The target is a PqqD family protein from the Bacteroidota/Chlorobiota group.

Target sequence: MMMRQFEVPGYAAVSDTGFVFLGNTGETFNMNELAKEIYEQFKLHKNTDDIFNYVLENYEVDRQTFERDFDDFINRLLSFGLVKEL

Starting nanobody, numbered sequentially along the chain: EVQLVESGGGLVQAGGSLRLFCAASGFTVRHYEMAWLRQAPGKRREWVALITIRGRTYYADSVKDRFTISRDNAKNTVSLQMNSLKPEDTAIYFCARHGLIGFDLWGQGTQVTVSS

Predicted complex (target, then binder):
Amino acid sequence: MMMRQFEVPGYAAVSDTGFVFLGNTGETFNMNELAKEIYEQFKLHKNTDDIFNYVLENYEVDRQTFERDFDDFINRLLSFGLVKEL
Amino acid sequence: EVQLVESGGGLVQAGGSLRLFCAASGFTVRHYEMAWLRQAPGKRREWVALITIRGRTYYADSVKDRFTISRDNAKNTVSLQMNSLKPEDTAIYFCARHGLIGFDLWGQGTQVTVSS
């Protein structure tokens, strides 16, 4: 996994119930607990290596499966406009 | 091949109890958030209960204090204990895996019918 950096646009918000929505379009997205924590790491300007290691240290996930799911998650966040690559 | 198979549905009188089971294959349930959802005839599918990777549980208001989601990591199953059942609980109940965004794997469902 290459070291990549992302930012969260100012019009994106995360609710207490786990929805992420774009204030500019009104679109909503349902993230699980892990996805919400990952998204908060992007808001803190963490790179992908830091986030990957955070998840492996704090969650019981299969390393190879999570690596694939994380890459897919990033691609989906980009396509939805929920993050922008720096 | 990944799969979810629900069981335990049936006909029960109001006030009764049922326990639903969801057997997972091809993946480890402990590594995912898992949920039960339901769909009554003519209504939208609604979530019912959720168990997170870390084991925290959440419930829809309509079932809170009556239903309990649990997970058996040794058997790779998720279950839903349903107590004090009401006719409005009648629905097809689905087990689902919650991906990072949205539900990405579903079972075929099991029918629960609560008679008055």

All structures and effects on binding described here are computed predictions, not measurements.

## Variant 1: Y32H

Y32, in the nanobody's CDR1, only grazes target T65 and D69. Replacing it with histidine is predicted to be beneficial. H32 makes no steady contact with the target, and nanobody I101 loses its packing against target F80, so the contacts do not explain the gain. Y32H is carried into the parent sequence, the best design so far and the basis for the next variant.

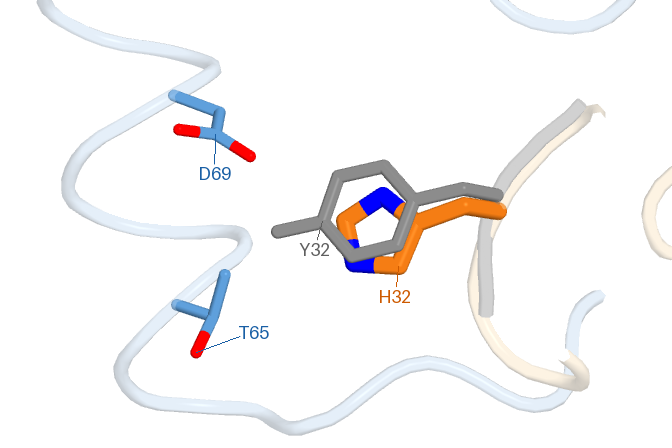
Y32H beside target T65 and D69, with the old side chain in gray, the new one in orange and target residues in blue. Only one of the repeated predictions is pictured each time, with dashes for its possible hydrogen bonds; some don't hold up in repeat predictions, and the text doesn't count them.

## Variant 2: H98Q

In CDR3, H98 packs against target N30, M31 and N32, where a strand runs into a loop, and makes a backbone hydrogen bond to N32. With glutamine here, predicted affinity decreases sharply. The complex has no reliable pose from which to read new contacts. Glutamine can still form hydrogen bonds, so the missing feature may be the flat, compact ring of histidine.

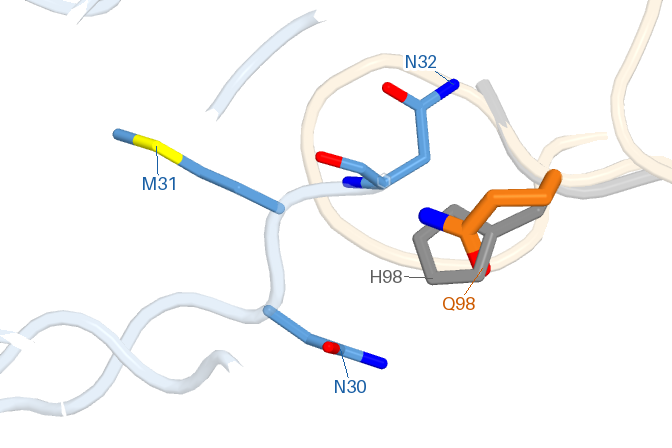
H98Q, laid onto the parent's pose, with target N30, M31 and N32.

## Variant 3: H98E

Glutamate now replaces the same histidine, which rests on target N30 through N32. The substitution is predicted to be strongly deleterious, and again the nanobody cannot be placed with confidence. Burying a negative charge could be costly, but neutral glutamine also fares badly, which points to loss of the ring as the shared cause. The parent keeps H98.

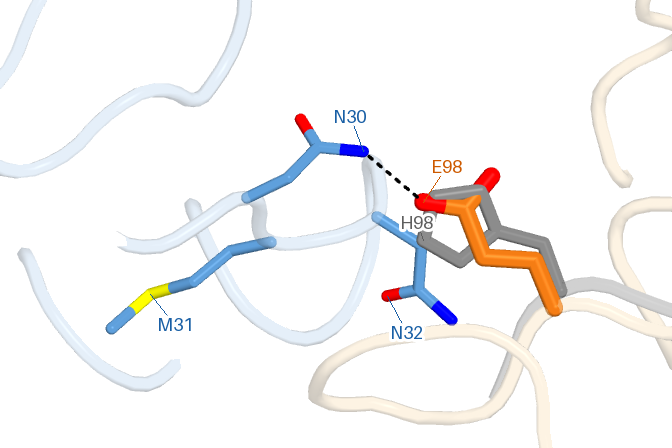
H98E with target N30, M31 and N32.

## Variant 4: G102D

G102 in CDR3 meets the target through a backbone-to-backbone hydrogen bond with N30. Predicted affinity increases when it becomes aspartate. D102 keeps that bond, adds a side-chain hydrogen bond to the N30 backbone and packs against target F29. Nanobody I101 also gains contact with F29, while H98 loses contact with target M31. The short carboxylate probably helps fasten CDR3 to the target strand, and replacing glycine may also stiffen the loop. G102D joins Y32H in the parent sequence.

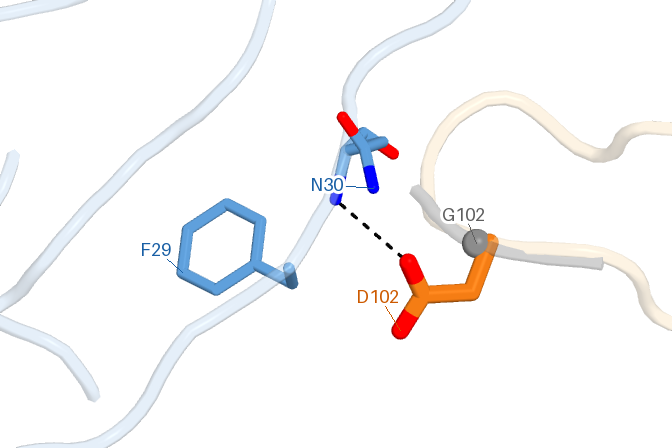
G102D with target F29 and N30.

## Variant 5: F103Y

The next CDR3 residue, F103, has no lasting contact with the target. Tyrosine, which adds a hydroxyl to the ring, is predicted to be beneficial. Y103 makes no steady target contact either, and nanobody H31 loses a hydrogen bond to the backbone of target D62. These contacts leave the gain unexplained, although an indirect effect on the shape of CDR3 is possible. The parent sequence now carries Y32H, G102D and F103Y.

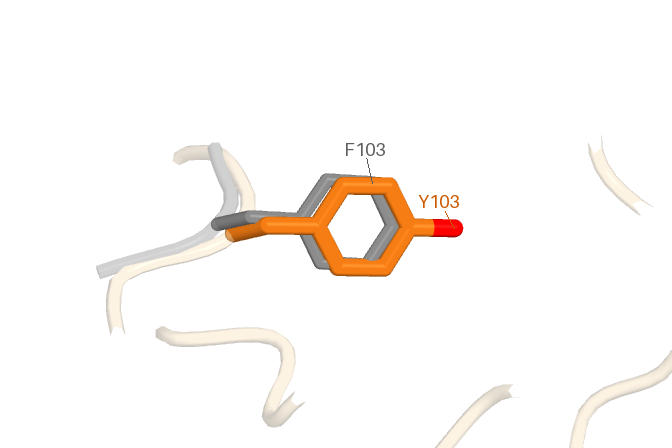
F103Y, with no target residue near enough to be drawn.

## Variant 6: I53Y

I53 in CDR2 packs against target L34, in a helix, and Y59, in a loop. Changing it to tyrosine decreases predicted affinity. Y53 retains both partners, reaches target V61 and forms a hydrogen bond to target N32, so the added contacts do not translate into a better design. The larger, partly polar ring may fit this hydrophobic patch less comfortably than isoleucine, which stays in the parent.

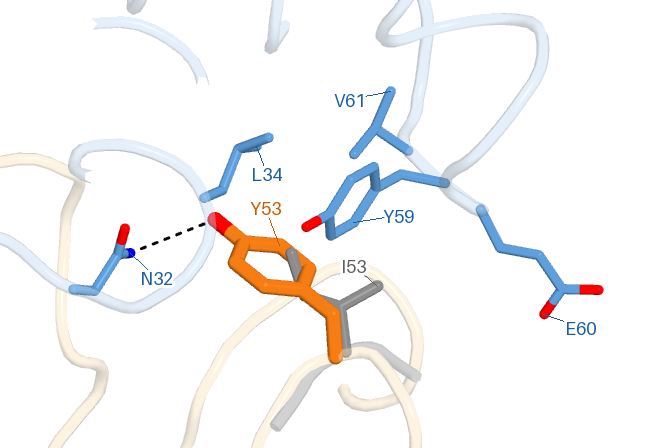
I53Y among target N32, L34, Y59, E60 and V61.

## Variant 7: D102E

Nanobody D102 packs on target F29 and hydrogen-bonds to the N30 backbone through both its main chain and its side chain. Lengthening it to glutamate is predicted to be deleterious. E102 preserves these interactions and adds packing on N30, and nanobody H98 regains target M31. No lost contact accounts for the result. With the charge unchanged, the extra methylene may make the same bonding geometry more costly to hold. Aspartate is retained.

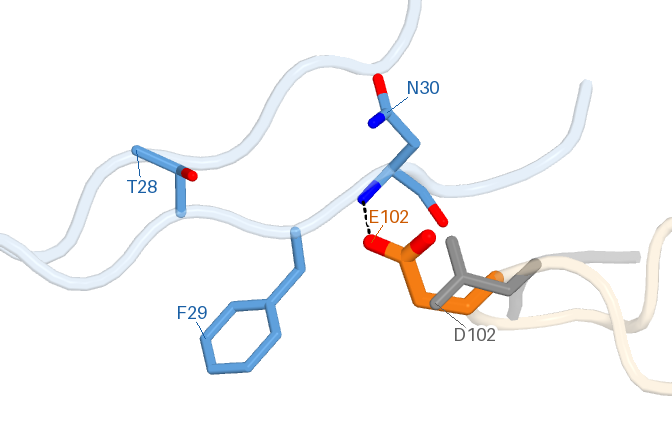
D102E with target T28, F29 and N30.

## Variant 8: H98P

In the current parent, H98 lies against target N30 and N32, with a backbone hydrogen bond to N32. Proline causes a large decrease in predicted affinity. P98 still packs on N32 but loses the hydrogen bond and the N30 contact. The nanobody also appears to shift: its R30 and H31 lose contact with target E60, its L50 and Y58 meet target T17, and its E33 packs on target E33. Proline lacks a backbone NH and restricts the loop, which may compound the loss of the histidine ring seen with glutamine and glutamate.

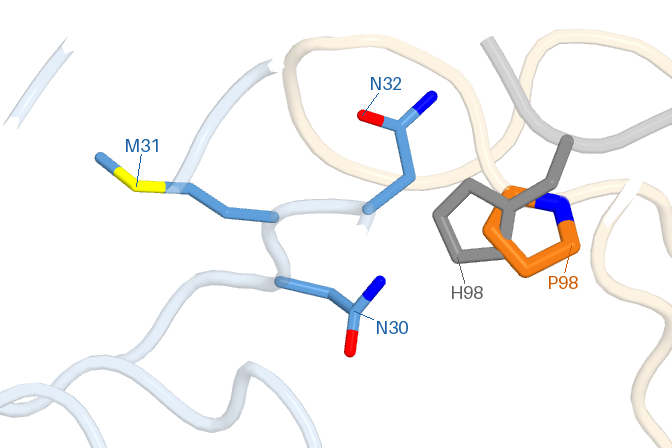
H98P with target N30, M31 and N32.

## Variant 9: R30Y

R30 in CDR1 packs against target E60 and forms a salt bridge with it. A tyrosine in its place is predicted to be neutral. Y30 only brushes E60 and cannot form the ion pair, which suggests that the salt bridge contributes little, perhaps because water competes well for charges on this loop. With no gain to carry forward, the parent keeps R30.

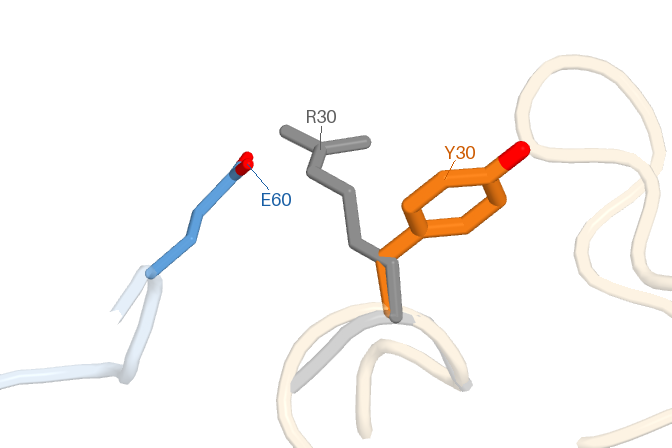
R30Y with target E60.

## Variant 10: Y58F

Nanobody Y58, in CDR2, makes only marginal contact with target E33. Removing its hydroxyl to give phenylalanine leaves predicted affinity essentially unchanged. F58 has no steady target contact, so the hydroxyl and its slight approach to E33 seem dispensable. The substitution is not adopted.

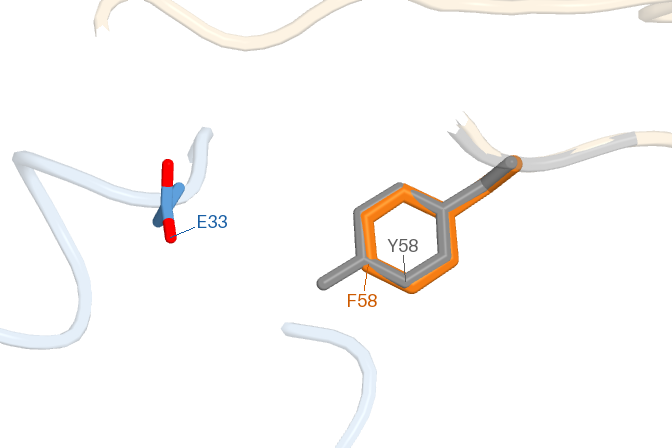
Y58F with target E33.

## Variant 11: L100R

L100 in CDR3 sits between two target helices, packing against L34 and A35 on one and D69 and F73 on the other, while its backbone hydrogen-bonds to that of target N32. Arginine here is predicted to be highly deleterious. No dependable pose emerges. Although D69 offers a possible charge partner, the pocket is largely hydrophobic and probably cannot accommodate a long, charged side chain.

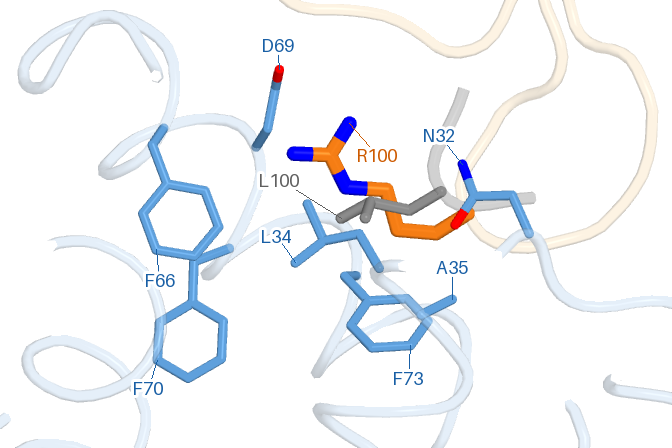
L100R with target N32, L34, A35, F66, D69, F70 and F73.

## Variant 12: R56K

R56 in CDR2 makes glancing contact with target E33. The exchange for lysine, which preserves the positive charge, is predicted to be neutral. K56 forms no persistent contact with the target. The position appears peripheral, with little to distinguish the two basic residues, and the parent is unchanged.

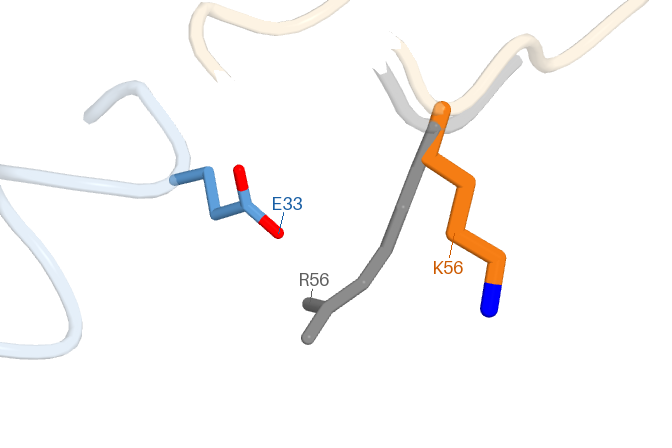
R56K with target E33.

## Variant 13: L100W

Tryptophan replaces the leucine held by target L34, A35, D69 and F73. Predicted affinity decreases steeply. W100 keeps these contacts and the backbone bond to N32, and also reaches target I38. Nanobody H98 gains target M31 and I101 gains target F80, but CDR1 suffers: R30 no longer packs on target E60, and H31 loses both E60 and V61. The bulky indole probably fits only by displacing the nanobody, so hydrophobic character alone seems insufficient here.

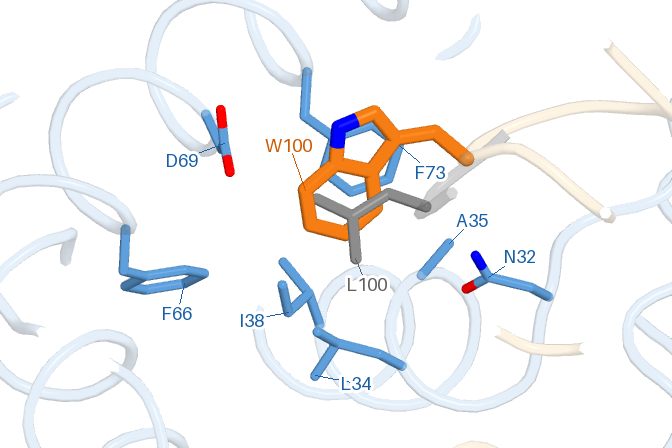
L100W with target N32, L34, A35, I38, F66, D69 and F73.

## Variant 14: R54Y

R54 in CDR2 hydrogen-bonds to the backbone of target N58 and packs against target Y59. Substituting tyrosine is predicted to be strongly deleterious. Y54 reproduces both interactions, and the only loss is the packing of neighboring I53 on target L34, a small change for so large an effect. Positive charge may matter on this acidic surface. R54 forms a salt bridge with target E37 in the starting model, though not in the current parent, so this explanation is tentative.

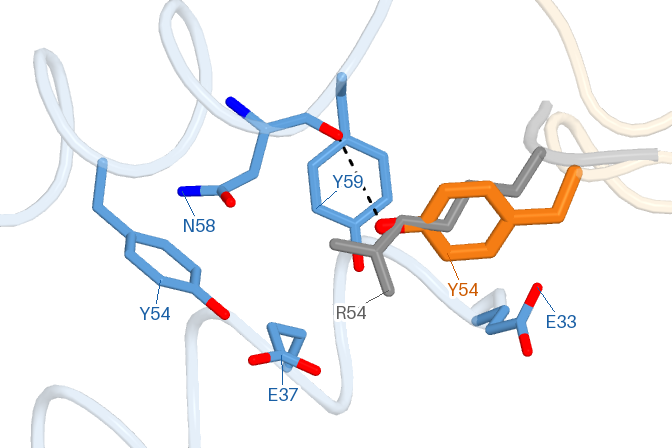
R54Y with target E33, E37, Y54, N58 and Y59.

## Variant 15: L100I

L100, which packs on target L34, A35, D69 and F73, is changed to its isomer isoleucine. The result is a large decrease in predicted affinity, with no trustworthy pose for the complex. Isoleucine matches leucine in volume and hydrophobicity but branches closer to the backbone, which could hinder both entry into the pocket and the main-chain bond to target N32. Together with arginine and tryptophan, it suggests a site that selects closely for leucine's shape.

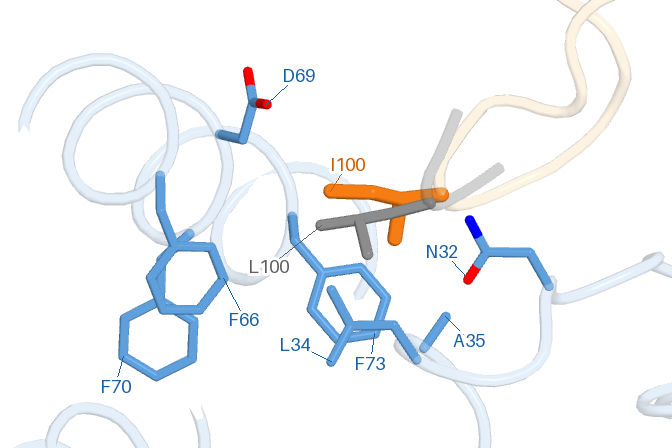
L100I with target N32, L34, A35, F66, D69, F70 and F73.

## Variant 16: H31Y

H31 in CDR1 lies along the target loop formed by E60, V61 and D62. With tyrosine at this position, predicted affinity decreases. Y31 packs on the same residues, so the contacts give no clear reason. The smaller histidine, which can take up a positive charge, may suit this acidic loop better, and it remains in the parent.

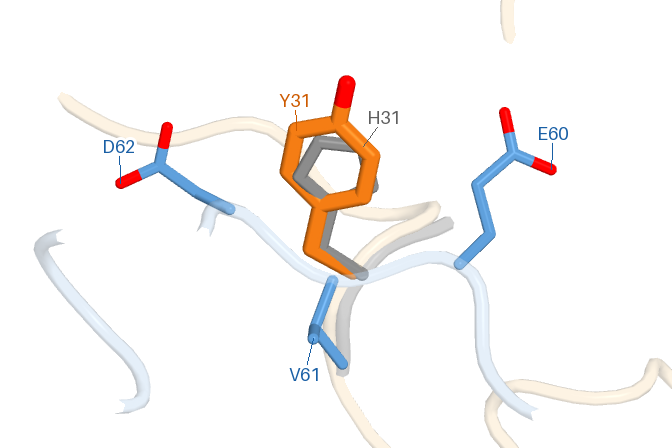
H31Y with target E60, V61 and D62.

## Variant 17: D102S

Serine replaces nanobody D102, which packs on target F29 and hydrogen-bonds to the backbone of N30. This is predicted to be severely deleterious. S102 only skims target N30 and R76, and both the hydrogen bonds and the F29 packing are gone. Nanobody H98 also loses target N30, and nanobody E33 loses target N32. Given the milder penalty for glutamate, a carboxylate seems to help seat CDR3 on the strand. Glycine keeps the main-chain bond without one, perhaps through backbone freedom that serine lacks.

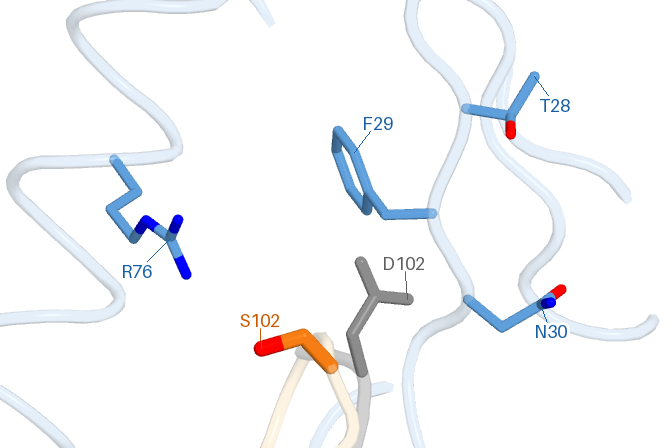
D102S with target T28, F29, N30 and R76.

## The resulting design

The best design overall is variant 5, which combines Y32H, G102D and F103Y. Its predicted affinity is much higher than that of the starting nanobody, and its interface is modelled with confidence.

Final sequence: EVQLVESGGGLVQAGGSLRLFCAASGFTVRHHEMAWLRQAPGKRREWVALITIRGRTYYADSVKDRFTISRDNAKNTVSLQMNSLKPEDTAIYFCARHGLIDYDLWGQGTQVTVSS

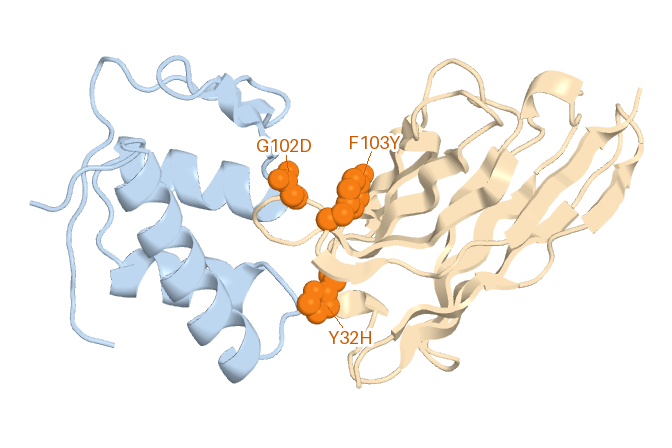
The whole final complex, with the target in pale blue, the nanobody in pale orange and the side chains that differ from the start as orange spheres.

## What the predictions favor

The predictions favor an interface anchored by CDR3 along target F29 through N32 and in the adjoining pocket between helices. Nanobody position 100 calls for leucine, since charged, larger and differently branched replacements all carry large penalties. Position 98 calls for histidine against target N30 and N32, and does not tolerate glutamine, glutamate or proline. At 102, aspartate offers the preferred short carboxylate for the target N30 backbone, ahead of glycine, glutamate and especially serine. Nanobody G99 hydrogen-bonds to target N32, and I101 packs on target F29, F73 and R76, but neither is varied here.

Beyond CDR3, the predictions favor arginine at 54 beside target N58 and Y59, isoleucine at 53 on target L34 and Y59, and histidine at 31 along target E60 through D62. Tyrosine is deleterious at each, most of all at 54. Nanobody E33 and T52 also hydrogen-bond to target E33, though their importance is untested. Histidine at 32 and tyrosine at 103 are worth keeping despite having no steady target contact, while positions 30, 56 and 58 tolerate the single substitution tried at each.

The main thing to avoid is adding bulk merely to gain contacts. I53Y, D102E and L100W each touch more of the target and each lowers predicted affinity, which suggests that this surface rewards a close fit and an undisturbed CDR3 backbone.